Shaping a minibinder against the strands of a putative zinc protease

The surface this binder covers is mostly beta strand, with a run of isoleucines and a tryptophan bordered by charged side chains. It belongs to a putative ATP-dependent zinc protease domain-containing protein from Erythrobacteraceae. All structures and binding effects here are predictions, not experimental findings.

Target sequence: MDKESAQPLAKAGSNPLATVGWREKVDLPELGLKSVPAKIDSGARTSSLHAIIIDQFARDGENFVRFAVDFGDQHVRQVCEAVHVDWRGITSSNGKTQRRMIIKTPLKIGTLTFRAEISLADRSDMKFPMLIGRSSLRRRFVVDSGHSWLQTPGMQPAVGHKP

Starting binder, 78 residues: MTPEEFAESLRKKGLLDEEMFEIVKKMKEVLKSKRPDEAKMLELIRQFNKAASEVDDTRNFKLLFALASMFYRQVESQ

Folding the sequences together gives this model.
């Protein structure tokens, strides 16, 4: 593959990234999770998903984790399985490091689907069980902090108030 | 091996701090019921895994997750 091909230079402003609001609803199609409320957090490197880890197992030489997602509104608890790719220490802004399991699975935001690394975390903010971090945003999205739902099908973008 | 026996083994090795041990006691209480409350057990393993995530050693972290899994499986098999 030609990495240094002289691709035509895009003019400034002619190569736009898609725009996400400060919050969206996203899909995790291989986990069967649709319309997951997500906060966009460019201050975090790795995306995270609220989950309760149930089990770890190997199948055909691959490592898997089984986990429950329950977004705190008395929905039926959904049990998911995903490829487990790493055990990683993740240090939060308060300096505290936690060991987390990292999964890799497709993440769909708007029309764009890509395989994302996602840490399984115990999130206290049940309004947003998912954070979307820089590794998912880089080279894909810019963030409009003044709007919501710019990449959420079926939701109207937040409209500025008119007097 | 029962989850209670495994917990005792880990305690003897110094792998259960006081917070984790207190959660294990609560998990044992859930198992005493003739029909253990699965939702309560899931909440307890959430608390346990959160405490376990702060250990320094990935091998110990894996053992602690295994313990929580064993407790949950006792309830889940309905």

The binder meets the target with its third and fourth helices. Helix 3 lays L42 and R46 against target I52, while helix 4 gathers F61, K62 and F65 around target W87. Mutations always refer to the binder, and each trial starts from the best version so far, the working design.

Consider E38Q/E76L. Relative to the starting binder, predicted affinity falls. Position 38 has no stable contact either way, but E76 on helix 4 gives up a salt bridge with target R66, and leucine finds nothing in exchange. That lost charge pair is a plausible cause, and the starting binder stays.

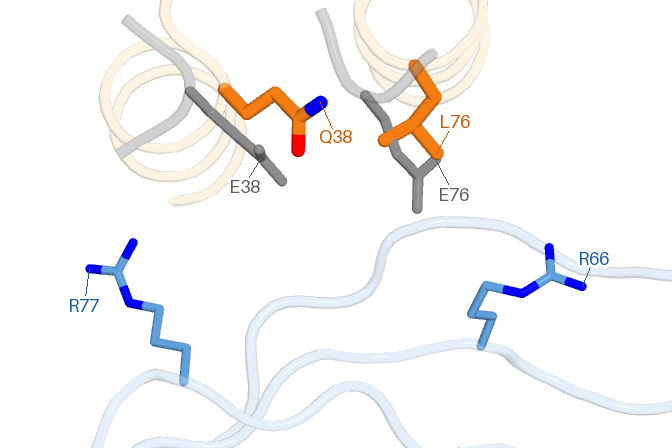
E76L and E38Q near target R66 and R77, with old side chains in gray, new ones in orange and target residues in blue. Each close-up shows one of several predicted models, with close polar atoms joined by dashes; the discussion ignores those that don't recur across predictions.

The binder with L42R/E54L/K62L should bind far less avidly than the working design. Originally, L42 nestles against target I52, A68 and R77, E54 pairs with target K96, and K62 lies against target W87. The variant cannot be placed reliably, perhaps because it puts charge into a greasy contact while removing a salt bridge. It is dropped.

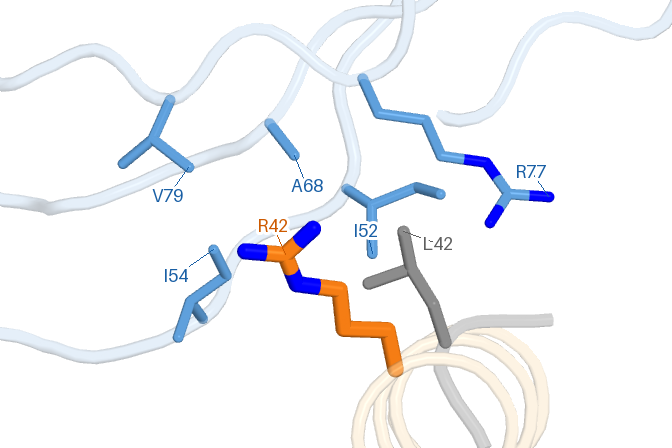
L42R beside target I52, I54, A68, R77 and V79.

Computed for E38K/I45E/F61M: much weaker binding, with no dependable placement. E38 has no regular partner, but I45 grazes target I52 and I53, unwelcoming neighbors for a carboxylate. F61 rests on target W87 and R99, where flexible methionine may be a poor substitute for a flat ring. None is kept.

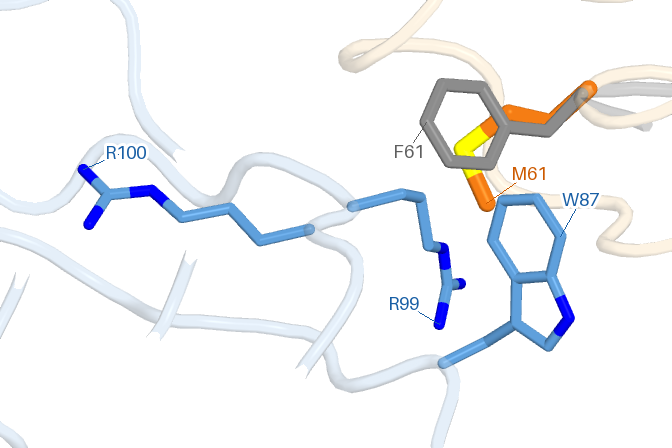
F61M overlaid on the earlier design's pose, with target W87, R99 and R100.

The modelled interaction between the target and the D37S/R59K variant benefits. Position 37 is in a loop and 59 is on helix 4, and neither holds a target contact before or after, so the contacts do not explain the gain. This becomes the working design.

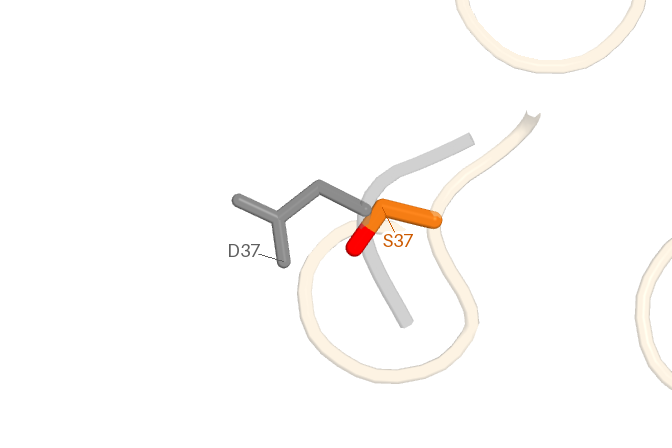
D37S, with no target residue near enough to draw.

When K62H/F65Q/S69I is applied, binding should weaken sharply. Beforehand, K62 touches target W87, F65 covers target I53, I54 and D55, and S69 hydrogen-bonds to the backbone of target I54. Changing this stripe of helix 4 all at once leaves no trustworthy bound structure and no way to single out a cause. The set is discarded.

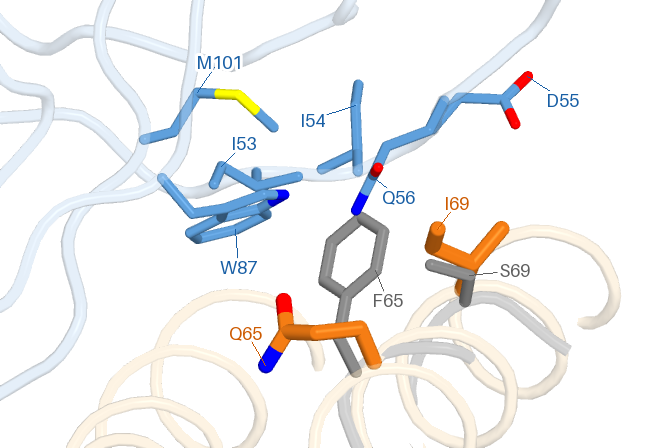
F65Q and S69I with target I53 through Q56, W87 and M101.

Consider Q47R/T58E/F65H. Predicted affinity rises over the working design. E58 keeps threonine's contact with target W87 and adds a hydrogen bond to it. H65, still aromatic but more polar, stays on target I53 and trades target I54 and D55 for M101. Position 47 remains without a partner.

Elsewhere, binder N49 settles against target I53, E54 hydrogen-bonds to target Q98, and D56 forms a salt bridge with target R99. The richer polar network may account for the gain, and all three mutations carry forward.

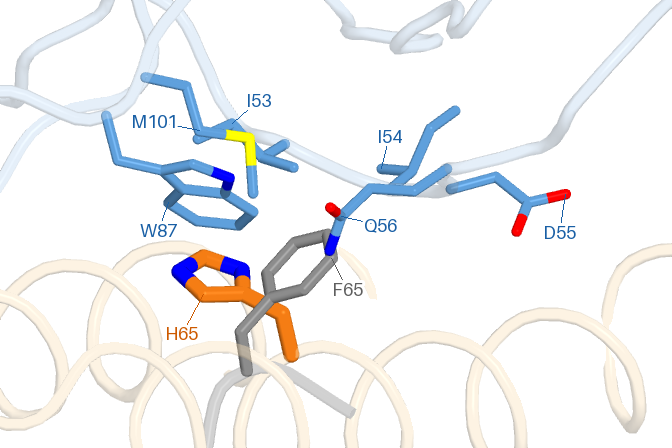
F65H among target I53 through Q56, W87 and M101.

The binder with A39Q/N49L/F61D is expected to bind much less avidly. A39 only brushes target R77, but N49 hydrogen-bonds to the backbone of target I53, which a leucine side chain cannot do. Aspartate also lacks the broad face that F61 offers target W87, R99 and M101. Either loss could explain why no convincing complex emerges, and the working design stands.

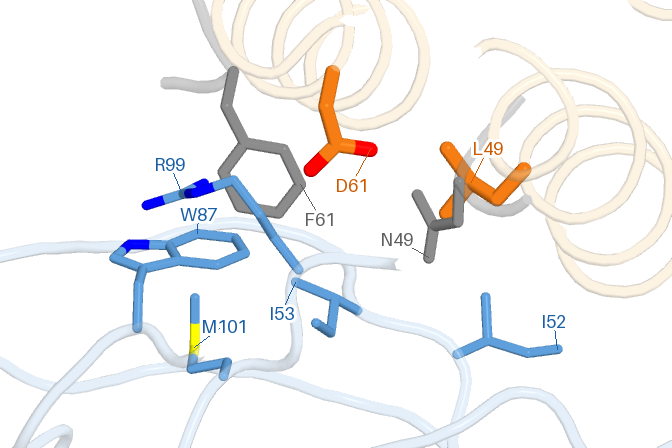
F61D and N49L with target I52, I53, W87, R99 and M101.

Computed for V24A/D56E/Q74E: tighter binding. In the loop between helices 3 and 4, the salt bridge from D56 to target R99 gives way to a hydrogen bond from the E56 backbone to the same arginine. Positions 24 and 74 make no lasting target contact. This exchange does not obviously explain the improvement, but all three join the working design.

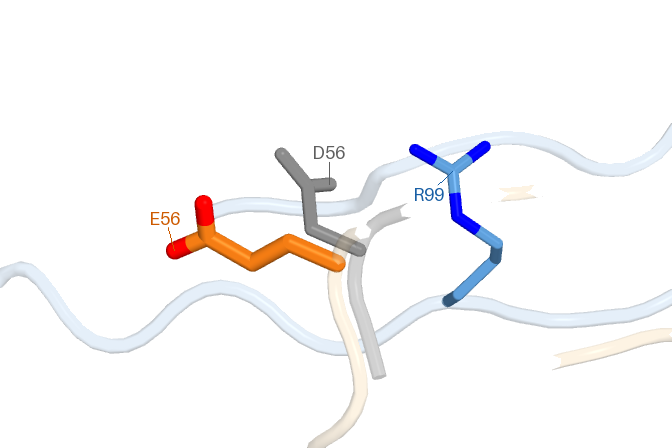
D56E next to target R99.

The predicted interaction with the S53D/E54N/F61Q/K62W variant suffers badly. In the working design, S53 bonds backbone to backbone with target R99, E54 hydrogen-bonds to target Q98, and F61 and K62 share target W87. Losing the ring at 61 while adding a bulky one at 62 may spoil that fit, though the variant's placement is too uncertain to tell. It is set aside.

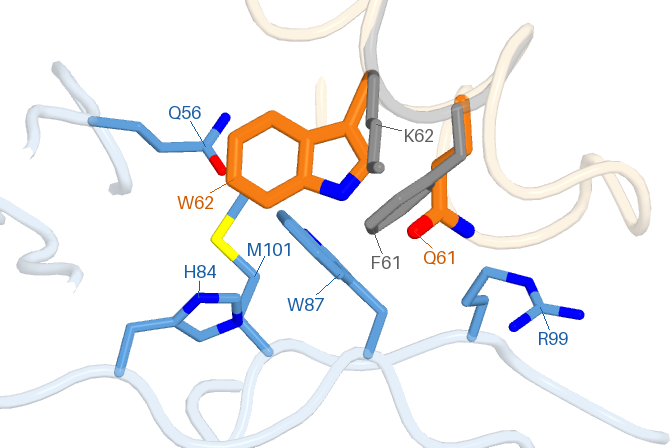
F61Q and K62W overlaid on the earlier design's pose, with target Q56, H84, W87, R99 and M101.

With S53L/E56S/K62R/S69N applied, the hold on the target should loosen greatly. S53 and E56 both engage target R99 through their backbones, K62 meets target W87, and S69 bonds to the backbone of target I54. No reliable binding mode survives, possibly because even backbone bonds depend on side chains that allow a close approach. Nothing carries forward.

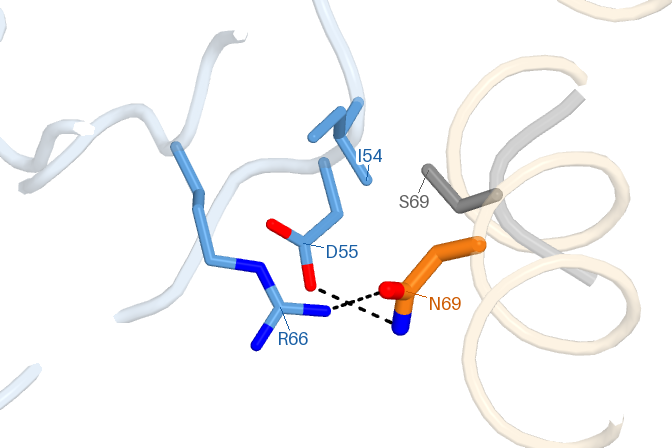
S69N near target I54, D55 and R66.

Consider R46K/F61K. Predicted affinity drops steeply, and the binder's position becomes uncertain. R46 lies along target I52, forms a salt bridge with target D122 and hydrogen-bonds to target S124. Lysine keeps the charge but lacks arginine's branched array of hydrogen-bond donors. At 61, it would put a positive charge beside target R99. Either could hurt, and both are rejected.

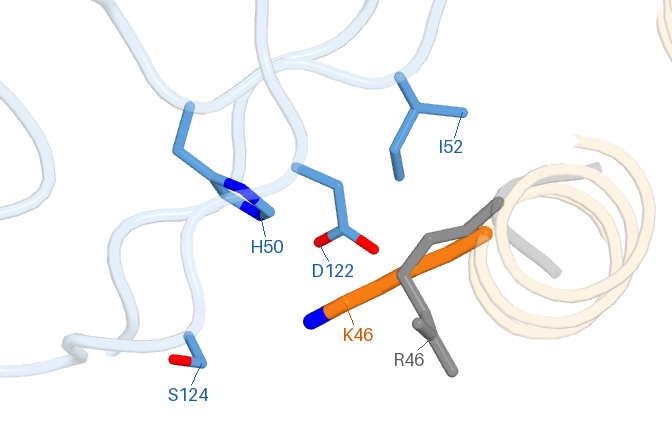
R46K with target H50, I52, D122 and S124.

The binder with L42W/S53T/E54Y should bind far less avidly. All three helix 3 side chains grow, at sites where L42 touches target R77, S53 pairs with the backbone of target R99, and E54 bonds to target Q98. Crowding is a reasonable guess, with no credible bound structure to confirm it. The working design is unchanged.

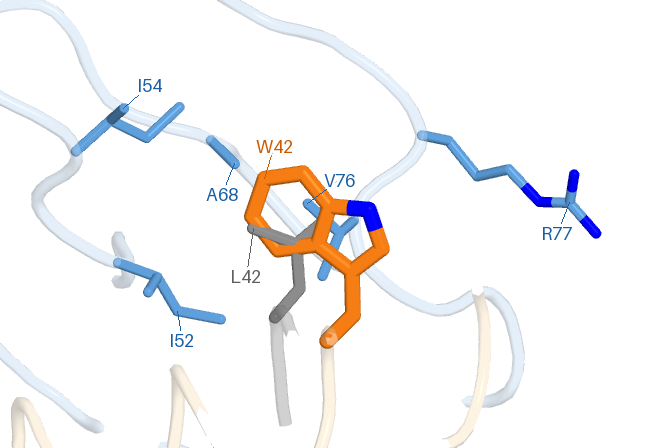
L42W beside target I52, I54, A68, V76 and R77.

Computed for D17S/S33Q/A66Q/S69I: tighter binding. Of these positions, only 69 consistently touches the target. Isoleucine surrenders serine's hydrogen bond and instead spreads across target I54, D55 and Q56. Binder E58 gains a salt bridge with target R99, while N49 loses its packing against target I53 and F61 leaves target M101.

All four mutations are kept. S69I also appears in the discarded K62H/F65Q/S69I set, which suggests that its companions or the surrounding sequence are the trouble there.

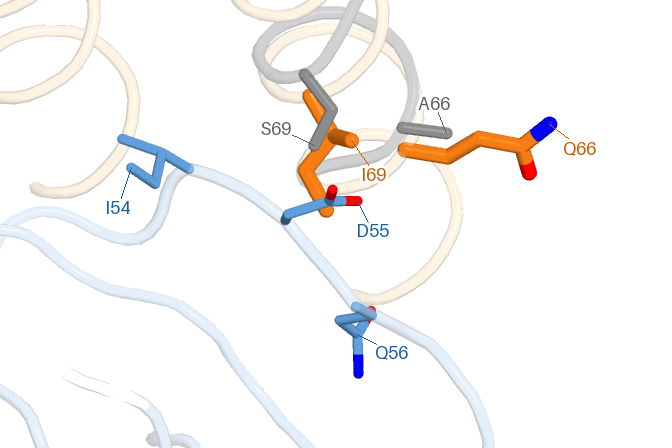
S69I and A66Q with target I54, D55 and Q56.

The modelled interaction with the I45L/V55W/E58D variant suffers heavily. L45 reaches target I54 as well as I52, but W55 loses valine's glancing touch on target R99. The shorter D58 retains the salt bridge to that arginine yet no longer meets target W87.

Binder R46 also loses its hydrogen bond to target S124, F61 leaves target R100, and E54 replaces S53 in packing against target Q98. These scattered losses seem to outweigh the gains, so the variant is dropped.

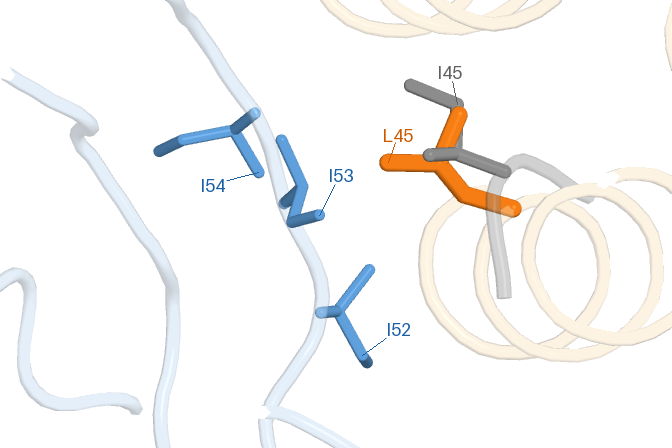
I45L against target I52, I53 and I54.

When R46Y/E58W is applied, binding should weaken severely. R46 has a salt bridge with target D122, and E58 has one with target R99 while leaning on target W87. Large neutral rings can replace neither charge pair, which may be why the variant finds no well-defined position. Neither mutation is adopted.

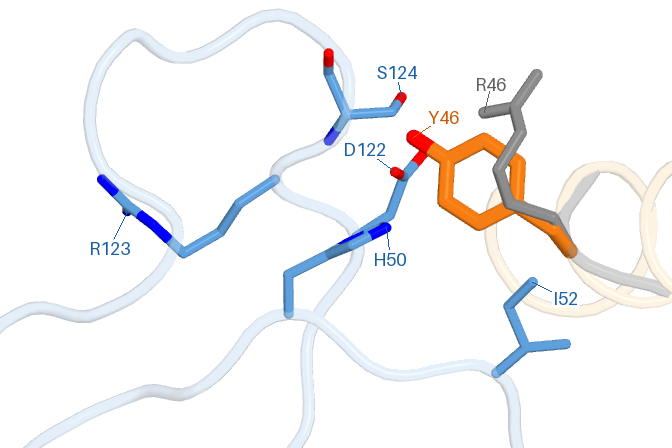
R46Y overlaid on the earlier design's pose, with target H50, I52, D122, R123 and S124.

Consider K62Y/I69V. Predicted affinity falls far below that of the working design. Y62 stays on target W87 and reaches target Q56, which the smaller V69 lets go. Over on helix 3, K50 parts from target D122 and E54 loses its hydrogen bond to target Q98. The binder may be sitting differently, and the pair is not retained.

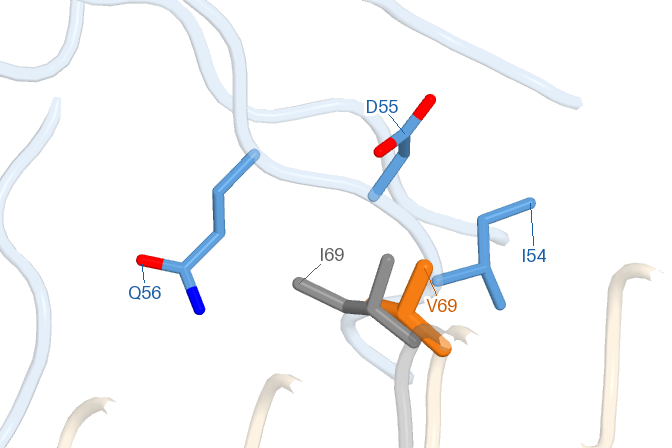
I69V with target I54, D55 and Q56.

The best design overall therefore combines D37S/R59K, Q47R/T58E/F65H, V24A/D56E/Q74E and D17S/S33Q/A66Q/S69I. It is predicted to bind far better than the starting binder, through a confidently modelled interface.

Final sequence: MTPEEFAESLRKKGLLSEEMFEIAKKMKEVLKQKRPSEAKMLELIRRFNKAASEVEDEKNFKLLHQLAIMFYREVESQ

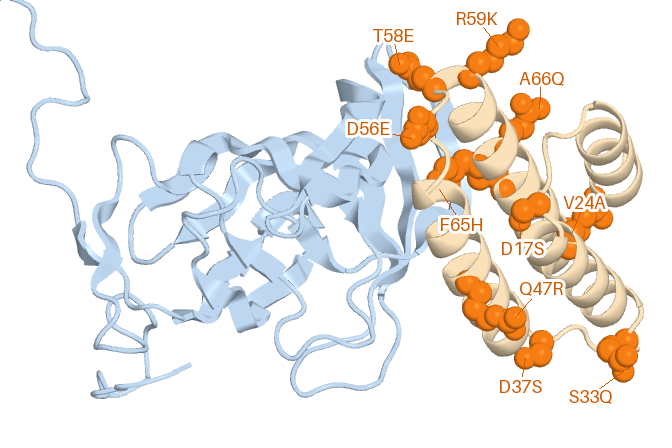
The final complex, with the target in pale blue, the binder in pale orange and side chains that differ from the start as orange spheres.

For this target, the predictions favor nonpolar packing on the strands, surrounded by matched charges and hydrogen bonds. Because every trial changes several residues, each individual preference is an inference. On binder helix 3, the favored arrangement has aliphatic L42 and I45 over target I52, arginine at 46 for target D122 and S124, and an amide at 49 for the backbone of target I53. A small serine at 53 sits close to the backbone of target R99, while glutamates at 38 and 54 engage target R77 and Q98.

In the loop and helix 4, the predictions favor a backbone bond from E56 to target R99, an acid at 58 long enough to reach both target W87 and R99, and phenylalanine at 61 against the same pair. Lysine at 62 flanks that tryptophan, and histidine at 65 covers target I53 and M101. Binder I69 and Y72 rest on target I54, and R73 pairs with target D55.

They disfavor charge at binder positions 42, 45 and 61, extra bulk at 53, and neutral replacements for salt-bridging residues. Every variant that replaces F61 or K62 fares much worse, and even conservative swaps such as R46K, E58D and I69V appear in large predicted losses, so side-chain length and shape deserve as much attention as chemical class.